Scientist: The target is carbon monoxide dehydrogenase subunit G from Pseudomonadota.

Target sequence: MDLADEITLHAPKSRVYAALNDPEILRQSIPGCEELIKQSDTELEARVVLKIGPVKARFTGTVTLDTTGAPDAFSLTGQGNGGAAGHAKGGADVTLTEDNGVTTLRYTARAEIGGKLAQLGSRLIQSTAKKLAAQFFANFQQALAPAEV

Starting minibinder: MKVIREGNELYLEKEDLPSGILIQLYLMGKDYFAINFTYRGEDKLILNGPDLEDAENEVEKYVEESIPEEDREEAMRIFYELKKVVEEFLEELQ

Colleague: All structures and binding effects here are computed rather than measured, and may be mistaken.

Scientist: The first candidate is p.Asp43Trp/p.Leu47Asn, in the binder's fifth strand. Asp43 forms a salt bridge with target Lys116, while Leu47 has no lasting contact. What happens?

Colleague: It ranks higher and becomes the running best. Trp43 lies against target Val55, Ala84, Ala85 and Lys116, and keeps a link to that lysine through a backbone hydrogen bond. Asn47 only brushes target Gln119 and Leu120. Covering a nonpolar patch plausibly repays the lost salt bridge, though the changes come together.

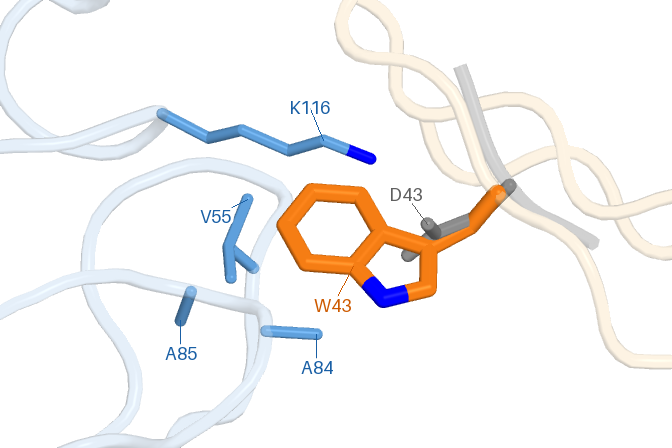
The p.Asp43Trp change, old side chain gray and new orange, with target Val55, Ala84, Ala85 and Lys116 in blue. Each close-up shows one of several predicted models, with close polar atoms joined by dashes; some don't hold up in repeat predictions, and the text doesn't count them.

Scientist: What about p.Gln24Val/p.Ile35Leu? Gln24, in strand three, rests against target Pro54, which Ile35 in strand four just grazes.

Colleague: That is predicted to weaken binding greatly, with no reliable placement on the target. Either change might disturb the sheet's fit around the proline.

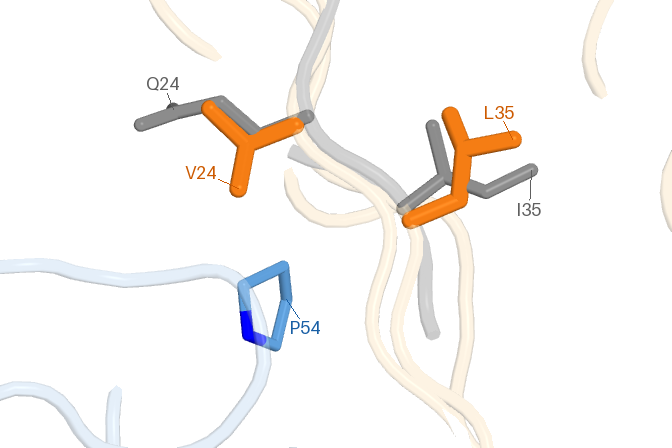
The p.Gln24Val/p.Ile35Leu changes overlaid on the earlier pose, near target Pro54.

Scientist: And p.Gln24Ser/p.Trp43Tyr, altering that same proline contact and the tryptophan on the target's nonpolar patch?

Colleague: It ranks lower. Ser24 still meets target Pro54. Tyr43 touches target Lys116 and hydrogen-bonds to the Ala84 backbone, but leaves Val55 and Ala85. The smaller ring probably covers the patch less well, although the serine may contribute.

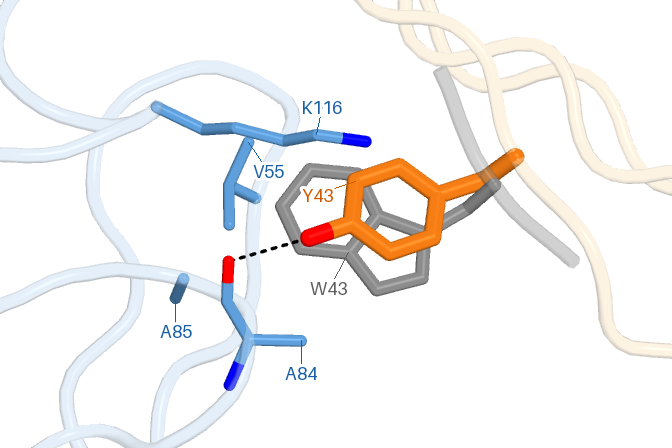
The p.Trp43Tyr change with target Val55, Ala84, Ala85 and Lys116.

Scientist: Consider p.Glu9Leu/p.Tyr26Lys/p.Tyr32Phe/p.Asn47Ser. Glu9, in strand two, pairs with target Lys131. Tyr26, in strand three, covers target Gly53, Pro54 and Leu124. Tyr32, in strand four, touches target Leu124 and hydrogen-bonds to the Leu120 backbone, while Asn47 makes only glancing contact.

Colleague: This ranks far lower, and its position on the target is uncertain. It removes a salt bridge and a likely hydrogen-bonding hydroxyl while putting charge against nonpolar residues. Any of these could matter.

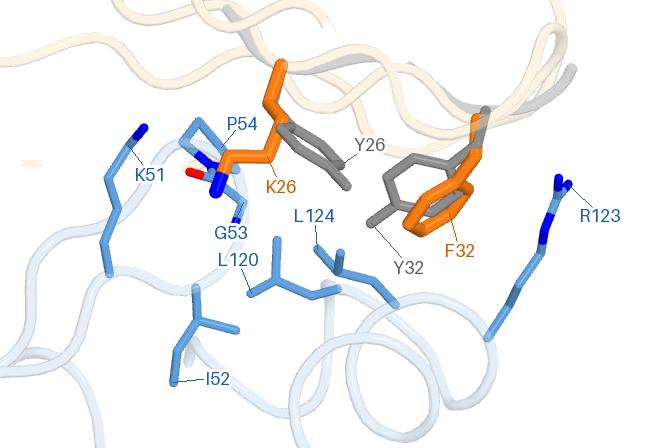
The p.Tyr26Lys/p.Tyr32Phe changes overlaid on the earlier pose, near target Gly53, Pro54, Leu120 and Leu124.

Scientist: How does p.Glu9Ser/p.Asp31Lys fare? Glu9 has its bridge to target Lys131, and Asp31 in strand four has one to target Arg123.

Colleague: Predicted binding weakens sharply, and no dependable complex emerges. Both acids are gone, and a lysine would face the target's arginine, so poorer charge matching is the likely cause.

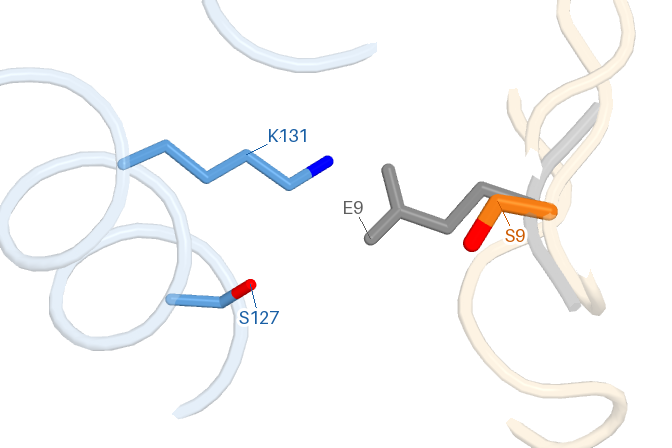
The p.Glu9Ser change overlaid on the earlier pose, near target Ser127 and Lys131.

Scientist: Take p.Ile4Tyr/p.Tyr26Leu/p.Tyr32Arg/p.Trp43Leu. Ile4, in strand one, skims target Lys51. The three aromatics contact the target around Pro54, Leu120 and Ala84, respectively.

Colleague: The candidate ranks much lower, without a trustworthy pose. Losing three broad rings probably strips away much of the packing, but their separate contributions are hidden.

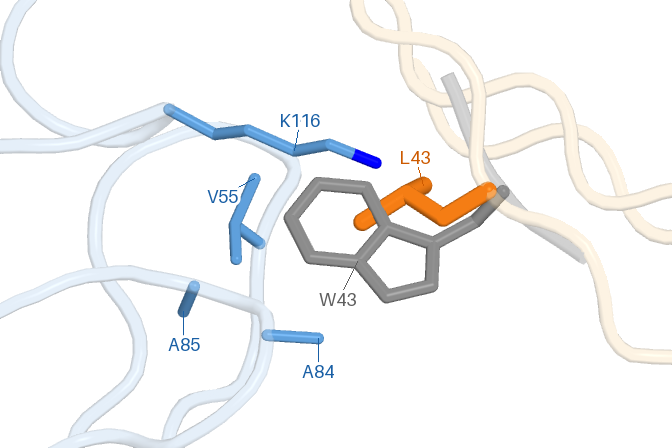
The p.Trp43Leu change overlaid on the earlier pose, near target Val55, Ala84, Ala85 and Lys116.

Scientist: What of p.Tyr11Met/p.Tyr26Glu? Tyr11, in strand two, leans on target Lys51 and Pro54, and Tyr26 spans target Gly53, Pro54 and Leu124.

Colleague: Binding is predicted to weaken markedly, and the docking is unresolved. Glutamate would shed water to sit against a largely nonpolar surface, which is usually costly. Losing the ring at binder position 11 may add to that.

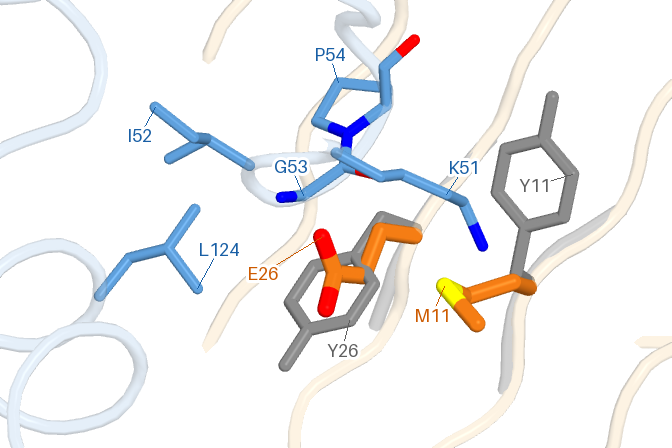
The p.Tyr11Met/p.Tyr26Glu changes overlaid on the earlier pose, near target Lys51, Gly53, Pro54 and Leu124.

Scientist: And p.Ile35Leu/p.Asn47Thr? Ile35 lightly touches target Pro54, as Asn47 does target Gln119 and Leu120.

Colleague: It ranks far lower. Neither new residue holds a contact. Binder Asn48 gains a hydrogen bond to the target's Leu120 backbone, but binder Gln24 and Asn36 leave target Pro54, and binder Met28 leaves target Arg123. Such scattered losses suggest a shift of the whole sheet.

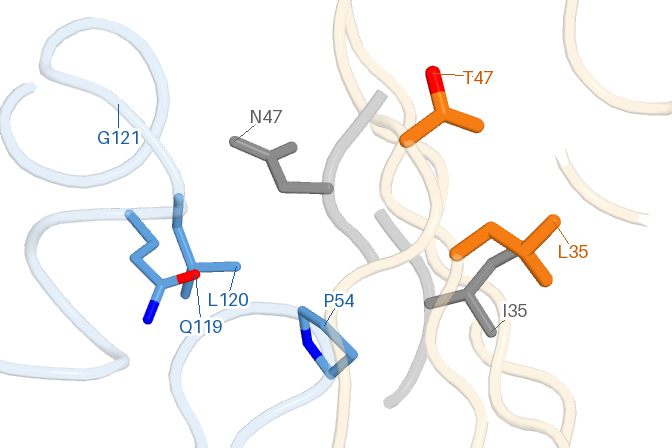
The p.Ile35Leu/p.Asn47Thr changes with target Pro54, Gln119, Leu120 and Gly121.

Scientist: Suppose the changes are p.Glu6Asn/p.Tyr32Phe. Glu6, in strand one, hardly reaches target Lys131, and Tyr32 contacts target Leu124 and the Leu120 backbone.

Colleague: The ranking drops steeply, with no convincing arrangement of the two proteins. Phenylalanine keeps the ring but lacks the hydroxyl, which points to the hydrogen bond with target Leu120. Removing an acid near a lysine could also hurt.

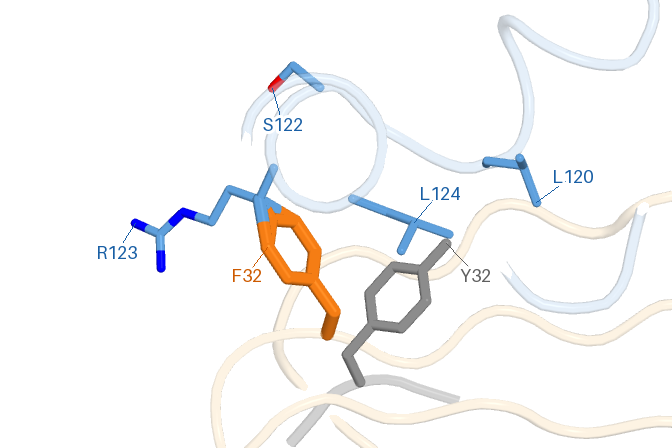
The p.Tyr32Phe change with target Leu120, Arg123 and Leu124.

Scientist: How about p.Glu6Phe/p.Glu9Ser/p.Asn36Arg/p.Leu45Phe? Glu6 grazes target Lys131 and Glu9 pairs with it. Asn36, in strand four, meets target Pro54 and Val55, and Leu45, in strand five, meets target Val55 and Leu120.

Colleague: A large weakening of binding is predicted, and the pose is unreliable. Removing two acids and adding arginine probably suits this lysine-rich face poorly, and the bulkier side chains may crowd it.

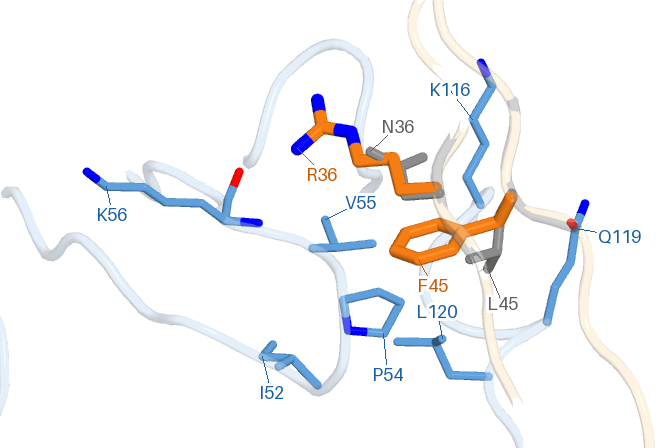
The p.Asn36Arg/p.Leu45Phe changes overlaid on the earlier pose, near target Pro54, Val55 and Leu120.

Scientist: What happens with p.Tyr26Gln/p.Ile35Leu? Tyr26 lies across target Gly53, Pro54 and Leu124, with Ile35 at the proline's fringe.

Colleague: That ranks much lower, again without a settled placement. Glutamine offers no flat nonpolar face. However, every candidate with binder Leu35 has fared badly, perhaps because isoleucine better suits a strand, so the cause is ambiguous.

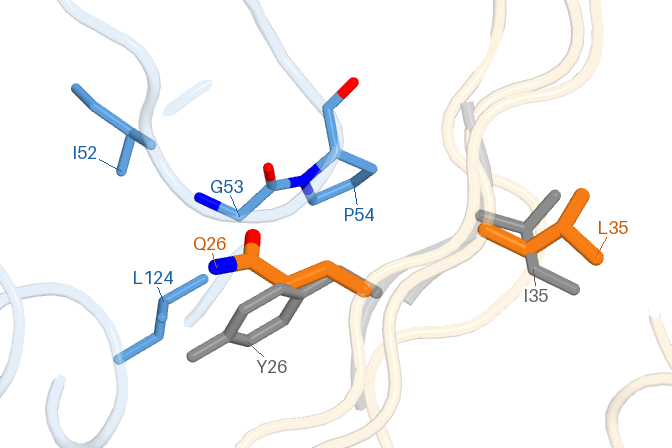
The p.Tyr26Gln/p.Ile35Leu changes overlaid on the earlier pose, near target Gly53, Pro54 and Leu124.

Scientist: And p.Ile4Glu/p.Tyr26Phe? Ile4 just reaches target Lys51, and Tyr26 covers target Gly53, Pro54 and Leu124.

Colleague: The pair is predicted to strengthen binding and becomes the running best. Glu4 forms a salt bridge with target Lys51, while Phe26 retains the tyrosine's packing. The ring seems to be what this site needs, with the hydroxyl dispensable. The gain could come from either change.

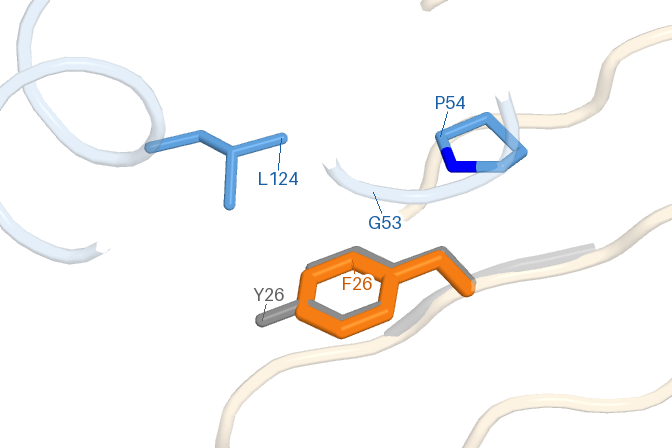
The p.Tyr26Phe change with target Gly53, Pro54 and Leu124.

Scientist: Consider p.Glu6Phe/p.Leu25Glu/p.Ile35Lys/p.Leu45Phe. Glu6 brushes target Lys131, Leu25 in strand three and Ile35 skim target Pro54, and Leu45 now rests against target Gln119 and Leu120.

Colleague: It ranks far lower. Phe6 makes no lasting contact, while the other three keep similar ones. Binder Asn36 loses target Val55, and binder Asn47 loses a hydrogen bond it had formed with the target's Gln119 backbone. Charges at 25 and 35 may unsettle the binder's sheet, as the contacts alone hardly explain such a drop.

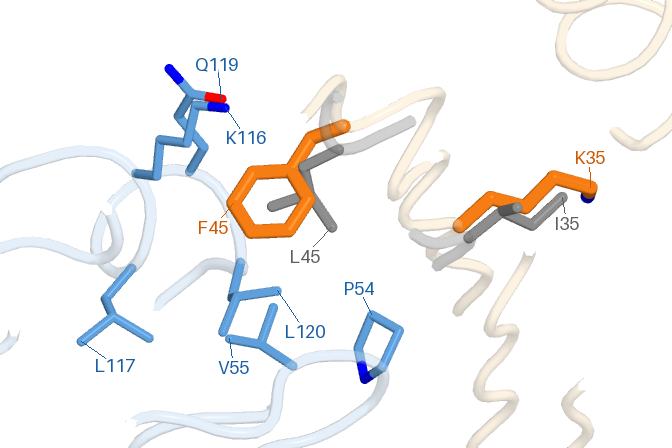
The p.Ile35Lys/p.Leu45Phe changes with target Pro54, Gln119 and Leu120.

Scientist: What about p.Leu22Glu/p.Leu27Val/p.Asn57Arg/p.Leu82Met? Leu22 and Leu27 sit in strand three, Asn57 and Leu82 in the binder's two helices, and none keeps contact with the target.

Colleague: This ranks higher and is carried forward as the running best. The new residues also stay off the target, but binder Glu13 and Glu15 gain salt bridges with target Lys56, and binder Met28 gains contact with target Leu124. The effect is presumably indirect, perhaps a subtle repositioning of the sheet, and no single change can be credited.

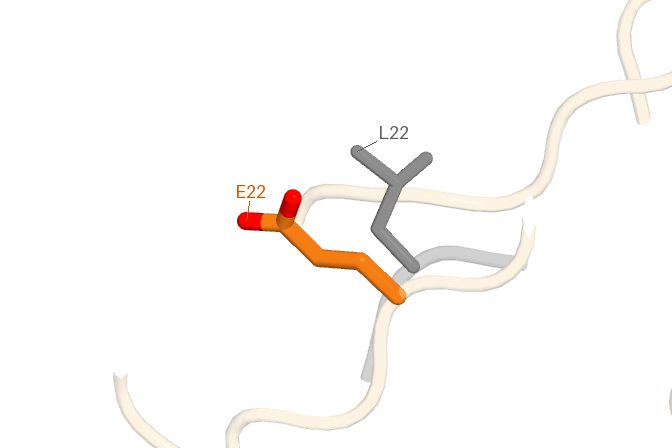
The p.Leu22Glu change, with no target residue close enough to draw.

Scientist: How does p.Glu6Gly/p.Tyr32Thr do? Glu6 grazes target Lys131, while Tyr32 touches target Leu124 and hydrogen-bonds to the Leu120 backbone.

Colleague: Predicted binding weakens greatly. Gly6 has no stable contact, and Thr32 meets target Leu124 without making the hydrogen bond. Binder Met28 and Trp43 also lose target Arg123 and Ala85, respectively. Threonine's hydroxyl probably cannot reach far enough, and glycine may loosen the first strand.

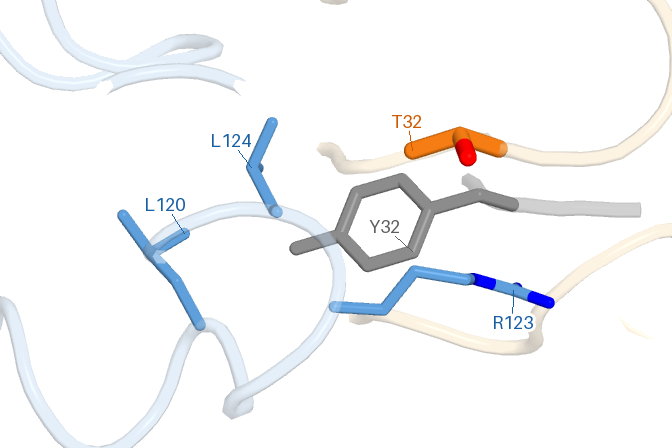
The p.Tyr32Thr change with target Leu120, Arg123 and Leu124.

Scientist: And p.Glu9Tyr/p.Glu13Asp? These strand-two glutamates pair with target Lys131 and Lys56, respectively.

Colleague: The candidate ranks lower. Tyr9 hydrogen-bonds to target Ser127, binder Glu6 takes over the Lys131 bridge, and binder Trp43 regains target Val55. But both Asp13 and binder Glu15 lose target Lys56. Aspartate may be too short, and the new contacts apparently fail to compensate.

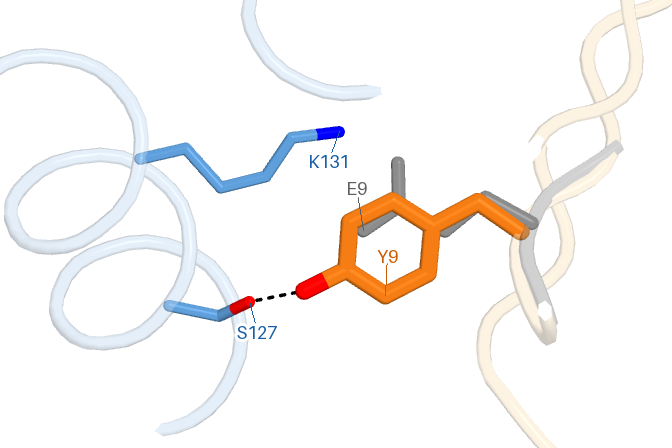
The p.Glu9Tyr change with target Ser127 and Lys131.

Scientist: Take p.Tyr11Trp/p.Met28Gln. Tyr11 lies along target Lys51, and Met28, in strand three, against target Arg123 and Leu124.

Colleague: That is predicted to weaken binding. Trp11 keeps the lysine contact without adding partners, while Gln28 exchanges the methionine's packing for a hydrogen bond to target Ser127. An amide probably suits the leucine and the arginine's hydrocarbon stem less well, though the larger ring could also be responsible.

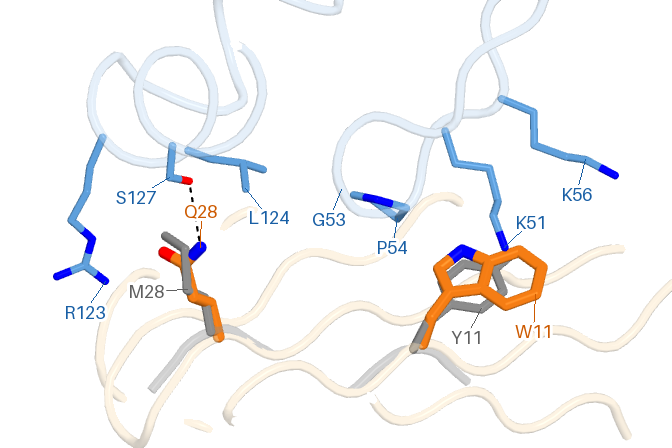
The p.Tyr11Trp/p.Met28Gln changes with target Lys51, Arg123, Leu124 and Ser127.

Scientist: What of p.Glu13Asp/p.Tyr32Lys? Glu13 bridges to target Lys56, and Tyr32 engages target Leu124 and the Leu120 backbone.

Colleague: It ranks far lower, and no credible pose is found. The previous candidate with Asp13 suffered less, which casts suspicion on Lys32. It removes the ring and hydroxyl and brings positive charge near target Arg123.

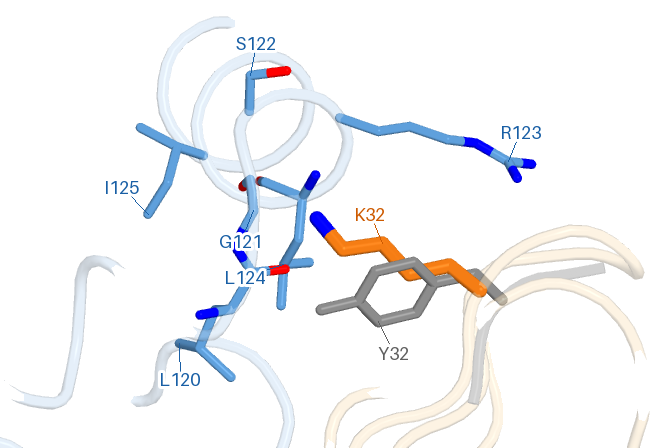
The p.Tyr32Lys change overlaid on the earlier pose, near target Leu120, Arg123 and Leu124.

Scientist: Which design is best overall?

Colleague: The one combining p.Asp43Trp/p.Leu47Asn, p.Ile4Glu/p.Tyr26Phe and p.Leu22Glu/p.Leu27Val/p.Asn57Arg/p.Leu82Met. It ranks far higher than the start, with a confidently predicted interface.

Final sequence: MKVEREGNELYLEKEDLPSGIEIQLFVMGKDYFAINFTYRGEWKLINNGPDLEDAEREVEKYVEESIPEEDREEAMRIFYEMKKVVEEFLEELQ

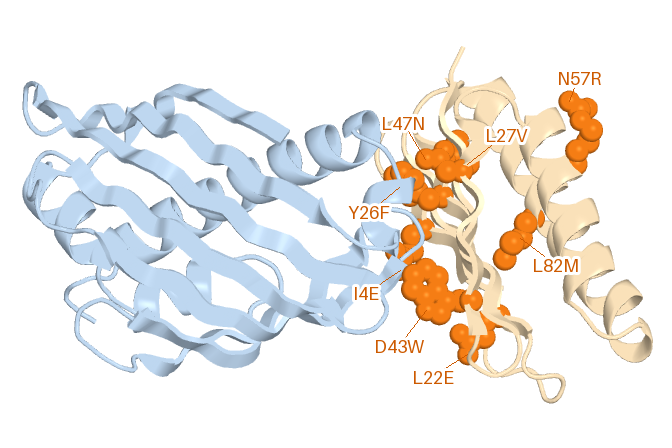
The whole final complex, target pale blue and binder pale orange, with side chains that differ from the start as orange spheres.

Scientist: What does this target want from a binder?

Colleague: The predictions favor a sheet with an aromatic center and acidic edges. On the binder, that means phenylalanine or tyrosine at 26 over target Gly53, Pro54 and Leu124, tyrosine at 32 to reach the target's Leu120 backbone, and tryptophan at 43 over target Ala84, Ala85 and Lys116.

Binder Gln24, Ala34 and Asn36 surround target Pro54, while binder Met28 and Leu45 cover target Leu124 and Leu120. Binder Asn47 hydrogen-bonds to the target backbone at Gln119 and Leu120. At the edges, binder Glu4 and Tyr11 meet target Lys51, Glu9 pairs with target Lys131, Glu13 and Glu15 with target Lys56, and Asp31 with target Arg123.

Although the changes always come in groups, the predictions argue against polar or charged replacements at binder position 26, replacing Tyr32 or Ile35, shrinking Trp43, and removing, shortening or reversing the acids that face the target's positive charges.